# Tuning an antibody against a helix-turn-helix protein

The target is a putative transposase helix-turn-helix domain-containing protein from Oscillatoriophycideae, possibly just one domain of it.

Target sequence: MEKAYSFRFYPTPKQESLLRRTLGCVRLVYNKALHERTQAWYKKQERVGYAQTSSMLTEWKKQEELDFLNEVSCVPLQQGLRHLQTAFTISALLGSV

The site combines a helical stretch bearing R21, G24, R27 and L28 with a loop, E64 to L66, and the helical D67 and F68 beyond it. The binder is an antibody Fv.

Starting design: VH: QVQLVQSGAEVKKPGSSVKVSCKASGGSLGYSPVSWVRQAPGQGLEWMGWIRSITGVINYAQKFQGRVIITADESSNTAYMELNSLKSEDTAVYYCAKRGGVPTSGYGYTARPGEYIWGQGTMVTVSS VL: DIVLTQTPLSLPVSLGDQASISCRSSQSLVDSNGDNMLHWYLQKPGQSPKLLIYKASNRASGVPDRFSGSGSGTDFTLKISRVEAEDLGVYFCSQDVKKYILTFGAGTKLELK

A model of the two together, with the target as the first chain:
Amino acid sequence: MEKAYSFRFYPTPKQESLLRRTLGCVRLVYNKALHERTQAWYKKQERVGYAQTSSMLTEWKKQEELDFLNEVSCVPLQQGLRHLQTAFTISALLGSV
Amino acid sequence: QVQLVQSGAEVKKPGSSVKVSCKASGGSLGYSPVSWVRQAPGQGLEWMGWIRSITGVINYAQKFQGRVIITADESSNTAYMELNSLKSEDTAVYYCAKRGGVPTSGYGYTARPGEYIWGQGTMVTVSS
Amino acid sequence: DIVLTQTPLSLPVSLGDQASISCRSSQSLVDSNGDNMLHWYLQKPGQSPKLLIYKASNRASGVPDRFSGSGSGTDFTLKISRVEAEDLGVYFCSQDVKKYILTFGAGTKLELK
């Protein structure tokens, strides 16, 4: 007999705060990397991939305005960049003739 | 260079609310927080809280917790501070401020500690 | 909460005098990098504060060398070697050991005798 389960996660206030900060940082990193990849291609015909965006993330963390990215785990930030790479790969395959 | 332009002076009755706006011009709100600071006549500066508009993260000063609501609207490039249940001791000039920055090579800025860009201030007078 | 205590609150001077303003913190202002996160501002009537000294001892751009800051940990001093008319106003110390969480001293009014 198989059961379908639905679980709710009930974080403490501290865990909820960390999750909110982490998700905000992932969204920022993803969107900023998307912008950089898109601008490099349309303005300079330069291909920017995961390795380059991962390097950019390292440099962003050194900038005073973006060093708050060091307050969250690196793992979800890097996963955001990998998800972005997958999206570009799928888009390129769909656009090939 | 980014400039912070605040909404005009307001006169309010005790028990009401005020919402002050702070619009960035000549650039965006950026990634650094917008801080709100007030100064009662002849008094010192009092930090109220900050918001990092790009992530929506907020930090309130304990004194104002429960009375202040700080928000931002990225589409209008504007931060807001709302103070509720106004009292006469809330009469003050309200400032928004954010870290200034020096462009670096590439895509970033470096800000010095303590170096802020300040709005012009908004006088809020609470009187019956 | 970090409390900054400035002394004196009023400092009457004659032009050309040396002036000295103290700021004492209830907690150490040394951050994780070893920097003293104590800053000095001058506010003139009707204006927002202007940065003079950052990280206890560093002059901001355009600040004359007659201004100097010193101190560490919990005790800090701002000195003006020869007061000029444009130096009159209210001086504040401020701290941001935890980034963007600010506190300010009550201010020291530098005024003519």

Binder residues are marked VH or VL and numbered sequentially along each chain; unmarked residues are the target's. All structures and binding effects here are computed predictions, not experimental findings. Each candidate is compared with its parent sequence, the best design so far.

## Candidate 1

VH R52 rests on F68, VH I54 touches L28 and makes a backbone hydrogen bond to R27, and VL K99 salt-bridges D67. Are VH R52F, VH I54V and VL K99Y together an upgrade for binding?

Prediction: No, they're a downgrade. No reliable pose emerges, so contacts cannot explain why.

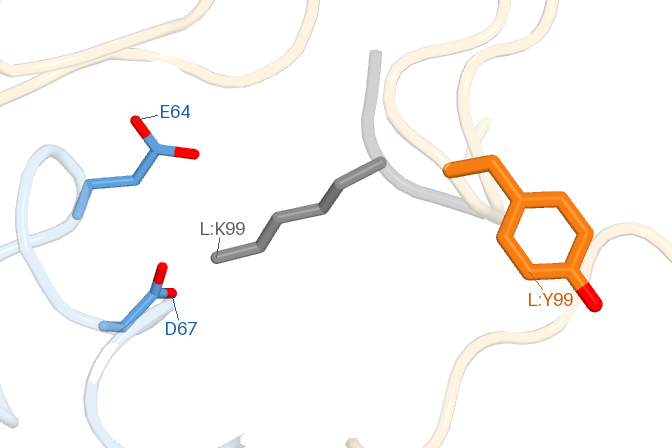
VL K99Y on the parent's pose near E64 and D67, with the old side chain gray, the new orange and target residues blue. These views use one predicted model apiece and draw its polar contacts as dashes; a bond that most other predictions lack is treated as absent in the text.

## Candidate 2

VH S105, in CDR-H3, has no steady target contact. Is the antibody a worse binder after VH S105D?

Prediction: No, it binds far better. The aspartate salt-bridges K32 and lies against H35, so charge pairing probably helps. The pose shifts: VH Y31 gains F68, VH Y107 gains N31, VH T55 moves from G24 to R21, and VH I54 loses its hydrogen bond. This becomes the parent sequence.

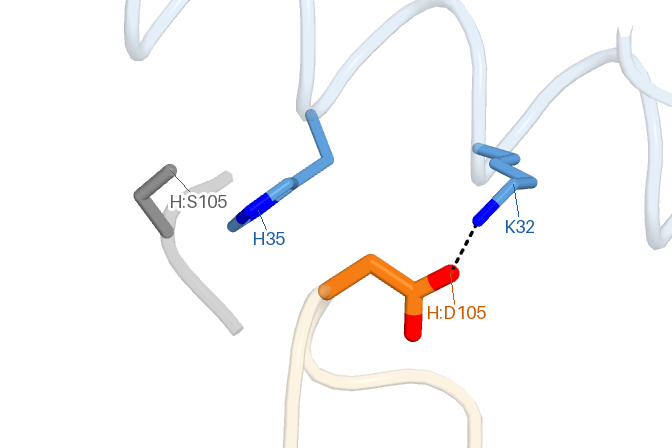
VH S105D in the new pose, with K32 and H35.

## Candidate 3

VL Y100, in CDR-L3, hydrogen-bonds to E65. What does VL Y100E do to affinity?

Prediction: It lowers it. The hydrogen bond disappears, the glutamate sits near E71, and VH Y31 leaves F68. Repulsion from this acidic region is a likely cause.

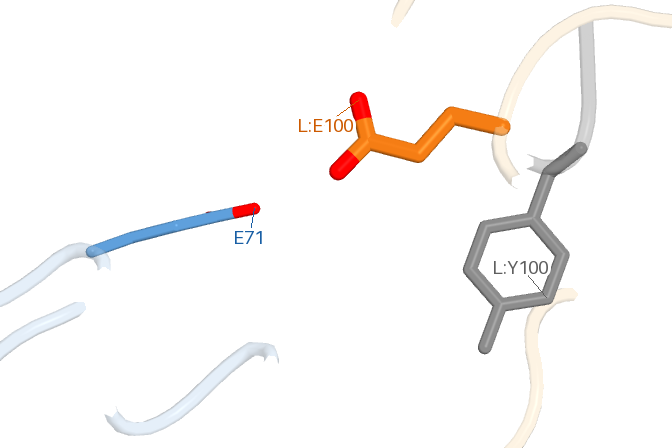
VL Y100E in the new pose, with E71.

## Candidate 4

VH G106 only grazes H35. Does VH G106V make the antibody a weaker binder?

Prediction: No, binding is essentially unchanged. Valine settles against H35, but the added contact apparently earns little.

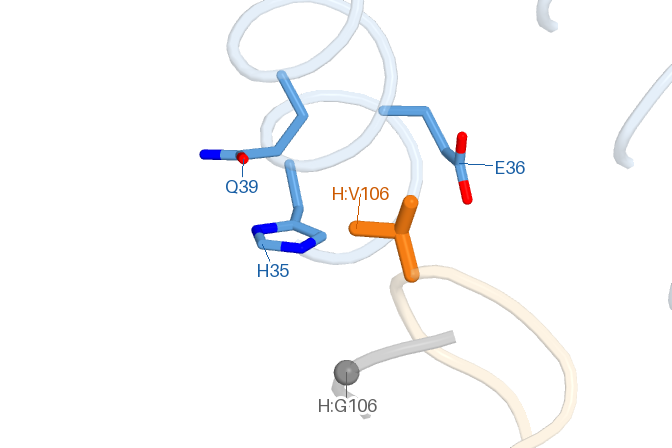
VH G106V in the new pose, with H35, E36 and Q39.

## Candidate 5

VH I54 contacts G24 and F68, VH P113 has no steady partner, and VL K99 salt-bridges D67 while touching E64 and hydrogen-bonding to its backbone. Are VH I54M, VH P113D and VL K99G an upgrade?

Prediction: No, they're a large downgrade, with no dependable pose. Glycine cannot supply lysine's charge pairing, which may matter, but no single mutation can be blamed.

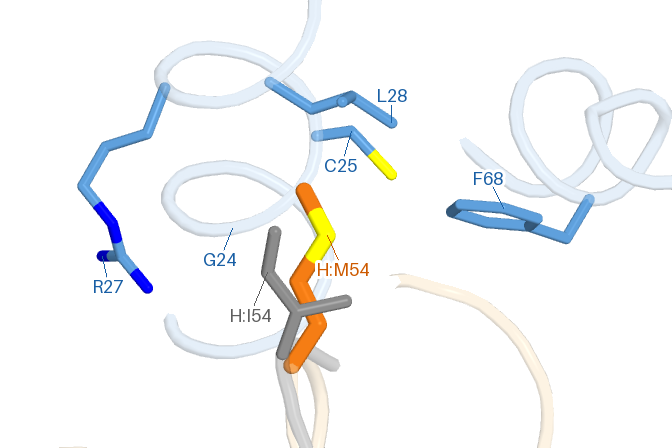
VH I54M on the parent's pose, with G24, L28 and F68.

## Candidate 6

VH Y31, in CDR-H1, lies against L28, E65, L66 and F68; VH T104 has no stable contact; VH Y107 touches N31. Is binding worse after VH Y31V, VH T104L and VH Y107E?

Prediction: No, it is about the same. Valine keeps the hydrophobic partners L28, L66 and F68, which may be enough here. Leucine brushes L28, glutamate finds no steady partner, and VH D105 loses its salt bridge.

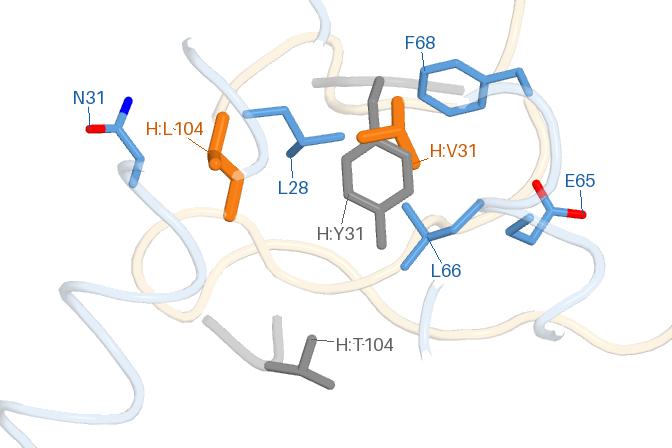
VH Y31V and VH T104L, with L28, N31, L66 and F68.

## Candidate 7

VH G30 has no steady contact, while VH Y31 still meets L28, E65, L66 and F68, and VH Y107 meets N31. What do VH G30L, VH Y31V and VH Y107E do to affinity?

Prediction: They raise it, and all three carry forward. Leucine grazes R27, valine holds L28 and F68, and glutamate salt-bridges R27, although VH D105 loses its bridge to K32. The new charge pair may help, but candidate 6 shares two of these mutations without gaining, so the combination seems to matter.

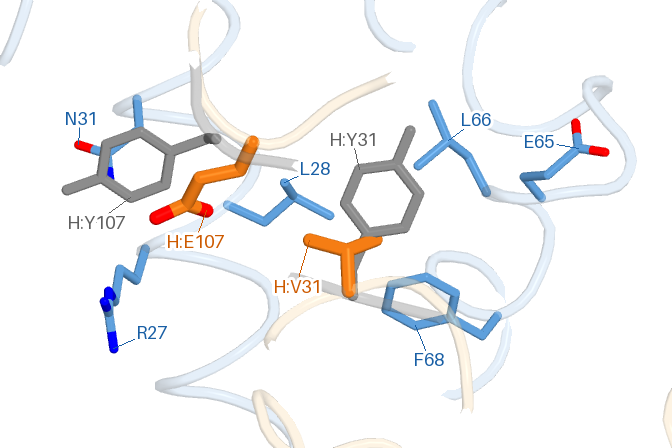
VH Y31V and VH Y107E, with R27, L28, N31 and F68.

## Candidate 8

VH L29 and VH T104 lack steady contacts, and VH A111 touches E65. Do VH L29I, VH T104L and VH A111T weaken binding?

Prediction: No, it stays about level. Isoleucine remains unengaged, threonine keeps E65, and leucine meets L28, a hydrophobic contact that brings no evident net benefit.

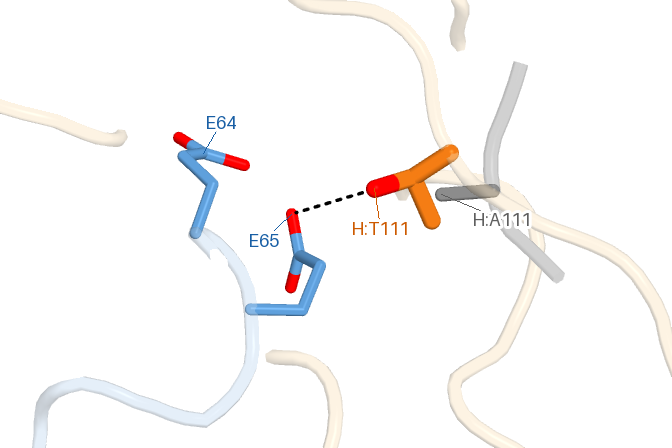
VH A111T, with E64 and E65.

## Candidate 9

VH V57, in CDR-H2, rests on R21; VH G106 skims H35, and VH Y109 skims E65. Are VH V57L, VH G106S and VH Y109I an upgrade over the parent sequence?

Prediction: No, they're a downgrade. Leucine only brushes R21 and E71, and the other two make no steady contact. Looser packing may be responsible, though each mutation's share is unknown.

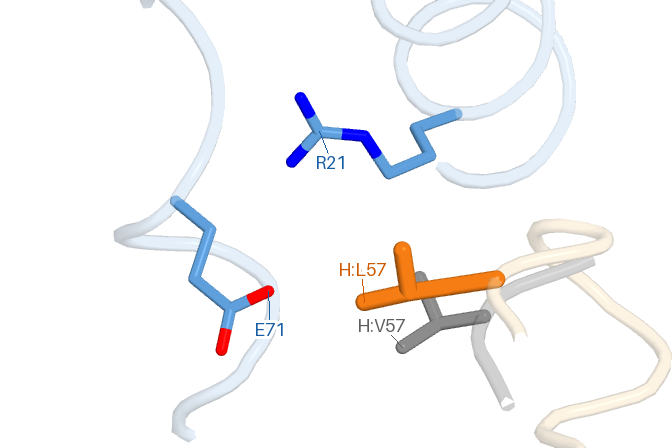
VH V57L, with R21 and E71.

## Candidate 10

VH L29, VH P103 and VH T104 all lack steady target contacts. Is the antibody a worse binder after VH L29I, VH P103G and VH T104L?

Prediction: No, it binds better and becomes the parent sequence. Isoleucine stays unengaged, glycine grazes L28, and leucine lies against R27 and N31. E65 gains a hydrogen bond from VH S32 and contact with VH T110. Comparison with candidate 8 suggests that replacing rigid proline lets CDR-H3 reposition the leucine, though that candidate also carries VH A111T.

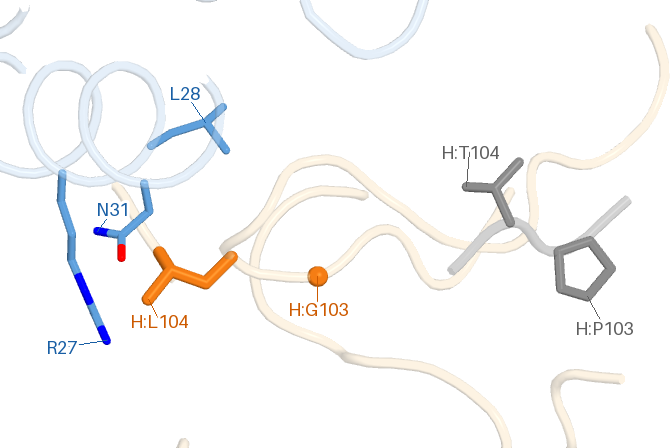
VH T104L and VH P103G in the new pose, with R27, L28 and N31.

## Candidate 11

VH V31 sits against F68. What does VH V31L do to affinity?

Prediction: It lowers it sharply. Leucine meets L28 instead, while VH L104 loses R27, VH E107 loses H35 and VH T110 loses E65. New bonds to E65 from VH R99 and VL Y100 do not compensate. Valine and the larger tyrosine can both reach F68, so fit probably matters more than size.

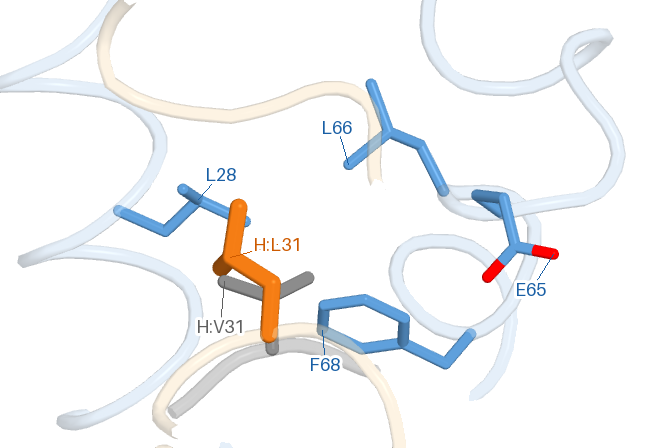
VH V31L, with L28, E65, L66 and F68.

## Candidate 12

VH G56, in CDR-H2, scarcely reaches R20. Does VH G56L make the antibody a weaker binder?

Prediction: No, binding holds roughly steady. Leucine leans on R20 and VH T55 gains G24, but extra packing here seems to add little.

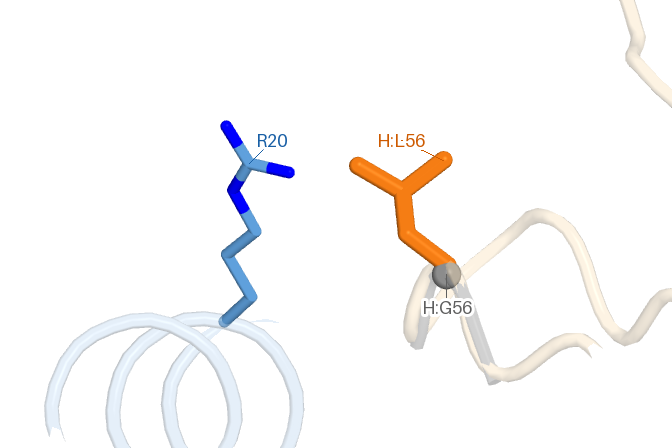
VH G56L, with R20.

## Candidate 13

VH G103 lightly touches L28. Is VH G103V an upgrade for binding?

Prediction: No, it's a downgrade. Valine finds no steady partner, VH L104 loses R27 and N31, and VH E107 loses H35, although VH D105 gains a backbone hydrogen bond to H35. Glycine plausibly permits a loop shape that valine and proline resist.

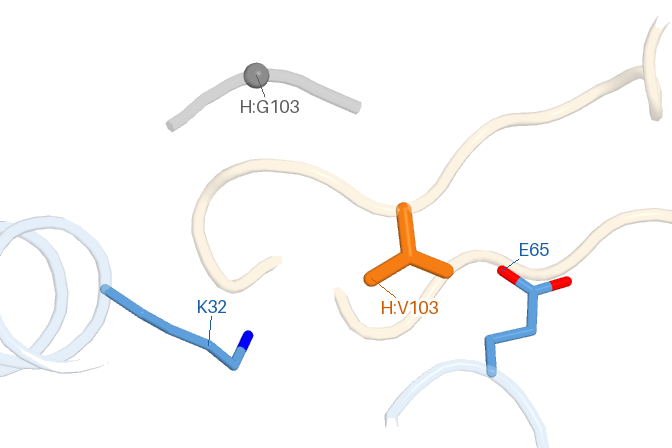
VH G103V in the new pose, with K32 and E65.

## Candidate 14

VH I54 covers G24, L28 and F68, VH R99 salt-bridges E64, and VH T110 touches E65. Is binding worse after VH I54T, VH R99K and VH T110H?

Prediction: Yes, far worse. Threonine keeps the same neighbours, lysine pairs with E65 instead, and histidine has no lasting contact. VH L104 loses R27 and VH E107 loses H35, while VH V31 gains L66 and VL Y100 bonds to E65. Poorer hydrophobic cover or the moved salt bridge could contribute, but neither is isolated.

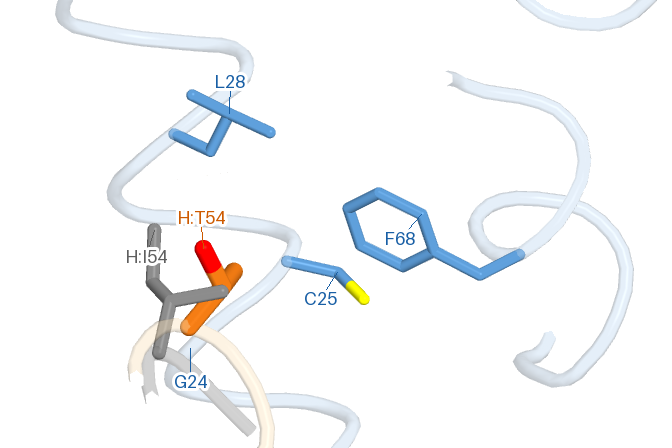
VH I54T, with G24, C25, L28 and F68.

## Candidate 15

In the parent sequence, VH V31 contacts F68. What does VH V31G do to affinity?

Prediction: It lowers it greatly. Glycine merely skims L28 and F68, and VH S32 loses its hydrogen bond. New CDR-H3 contacts with E65, L66 and H35 do not make up the difference, again suggesting that this position needs a side chain against F68.

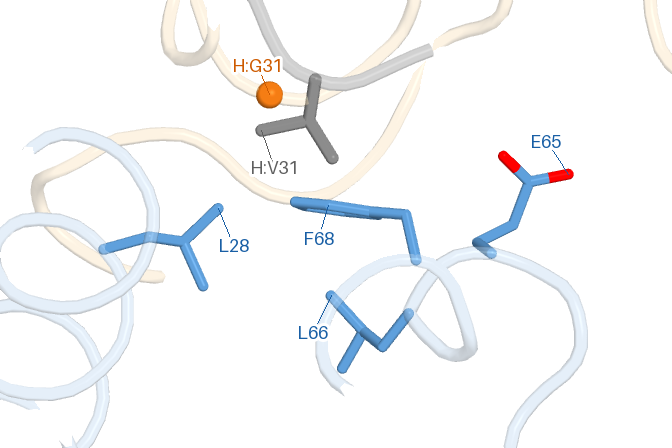
VH V31G, with L28, E65, L66 and F68.

## Candidate 16

VH V31 and VH R52 both touch F68, and VH L104 lies against R27 and N31. Do VH V31N, VH R52Y and VH L104F make a weaker binder?

Prediction: Yes, much weaker. Polar asparagine and two new rings might disturb the packing, but without a trustworthy pose this is conjecture.

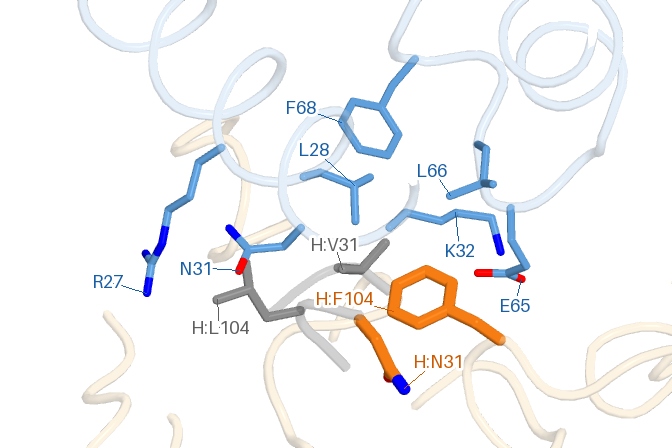
VH L104F and VH V31N on the parent's pose, with R27, L28, N31 and F68.

## Candidate 17

VH R52 meets F68, VH I54 covers G24, L28 and F68, and VH G106 grazes L28 and K32. Are VH R52V, VH I54N and VH G106D an upgrade?

Prediction: No, they're a large downgrade, and the pose is uncertain. Asparagine may suit the hydrophobic patch poorly, though the three effects cannot be separated.

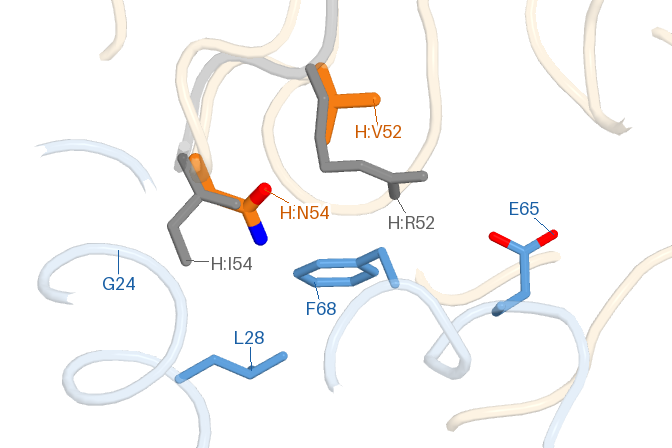
VH I54N and VH R52V on the parent's pose, with G24, L28 and F68.

## Candidate 18

VH D105 and VH E107 rest on H35, the latter near like-charged E36, and VH T110 touches E65. Is the antibody a worse binder after VH D105Y, VH E107Y and VH T110D?

Prediction: Yes, it binds worse. VH Y105 keeps H35, VH Y107 moves to L28, and VH D110 loses contact, perhaps repelled by E65. That glutamate bonds to VH R99 and VL Y100 instead of VH S32. VH I54 leaves F68 and VH L104 leaves R27, which may add to the cost.

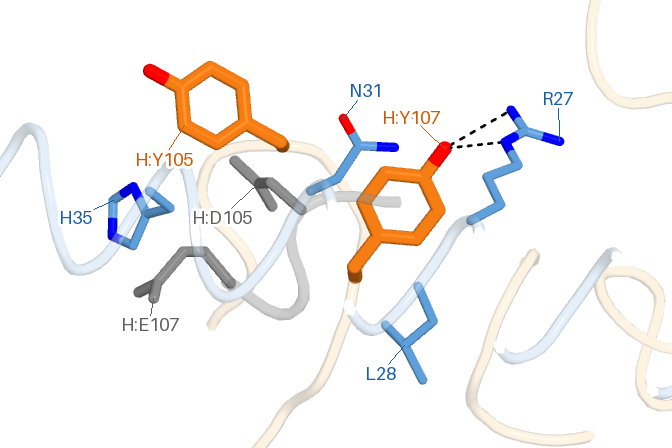
VH E107Y and VH D105Y in the new pose, with R27, L28, N31 and H35.

## What the target wants

Candidate 10 is the best design overall, predicted to bind far better than the start, with moderate confidence in its modelled interface. It carries L29I, G30L, Y31V, P103G, T104L, S105D and Y107E, all in VH.

Final design: VH: QVQLVQSGAEVKKPGSSVKVSCKASGGSILVSPVSWVRQAPGQGLEWMGWIRSITGVINYAQKFQGRVIITADESSNTAYMELNSLKSEDTAVYYCAKRGGVGLDGEGYTARPGEYIWGQGTMVTVSS VL: DIVLTQTPLSLPVSLGDQASISCRSSQSLVDSNGDNMLHWYLQKPGQSPKLLIYKASNRASGVPDRFSGSGSGTDFTLKISRVEAEDLGVYFCSQDVKKYILTFGAGTKLELK

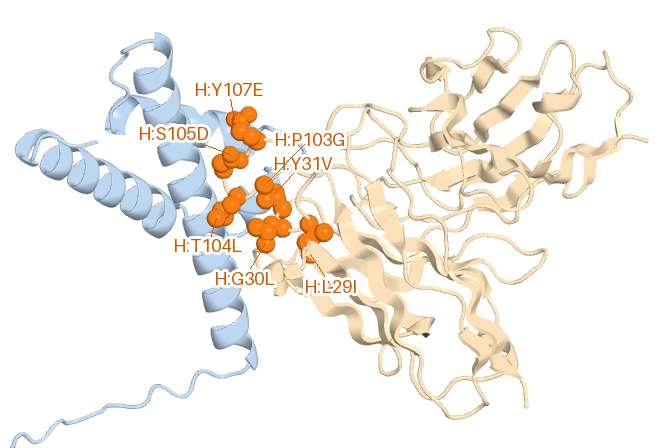
The final complex, with the target pale blue, the binder pale orange and side chains changed from the start as orange spheres.

The predictions favor close packing around F68, supplied by VH V31, VH R52, VH I54 and VH T55. Hydrophobic VH I54 also covers G24 and L28, while compact VH T55 and VH V57 rest on R21. In CDR-H3, they favor flexible VH G103, aliphatic VH L104 against R27 and N31, and acidic VH D105, which ends up beside H35 with VH E107. Neither acid keeps its earlier salt bridge; R27 pairs with framework VH E74.

The target's acidic stretch is matched by positive and polar side chains: VH R99 with E64, VL K99 with D67, and VH S32 and VH T110 with E65.

The clearest things to avoid, on these predictions, are leucine or glycine at VH 31, valine at VH 103 and glutamate at VL 100. Every combination replacing VH R52, VH I54 or VL K99 also fares worse, though none of these positions is tested alone. Extra hydrophobic bulk at VH 56 or VH 106 offers no meaningful predicted gain.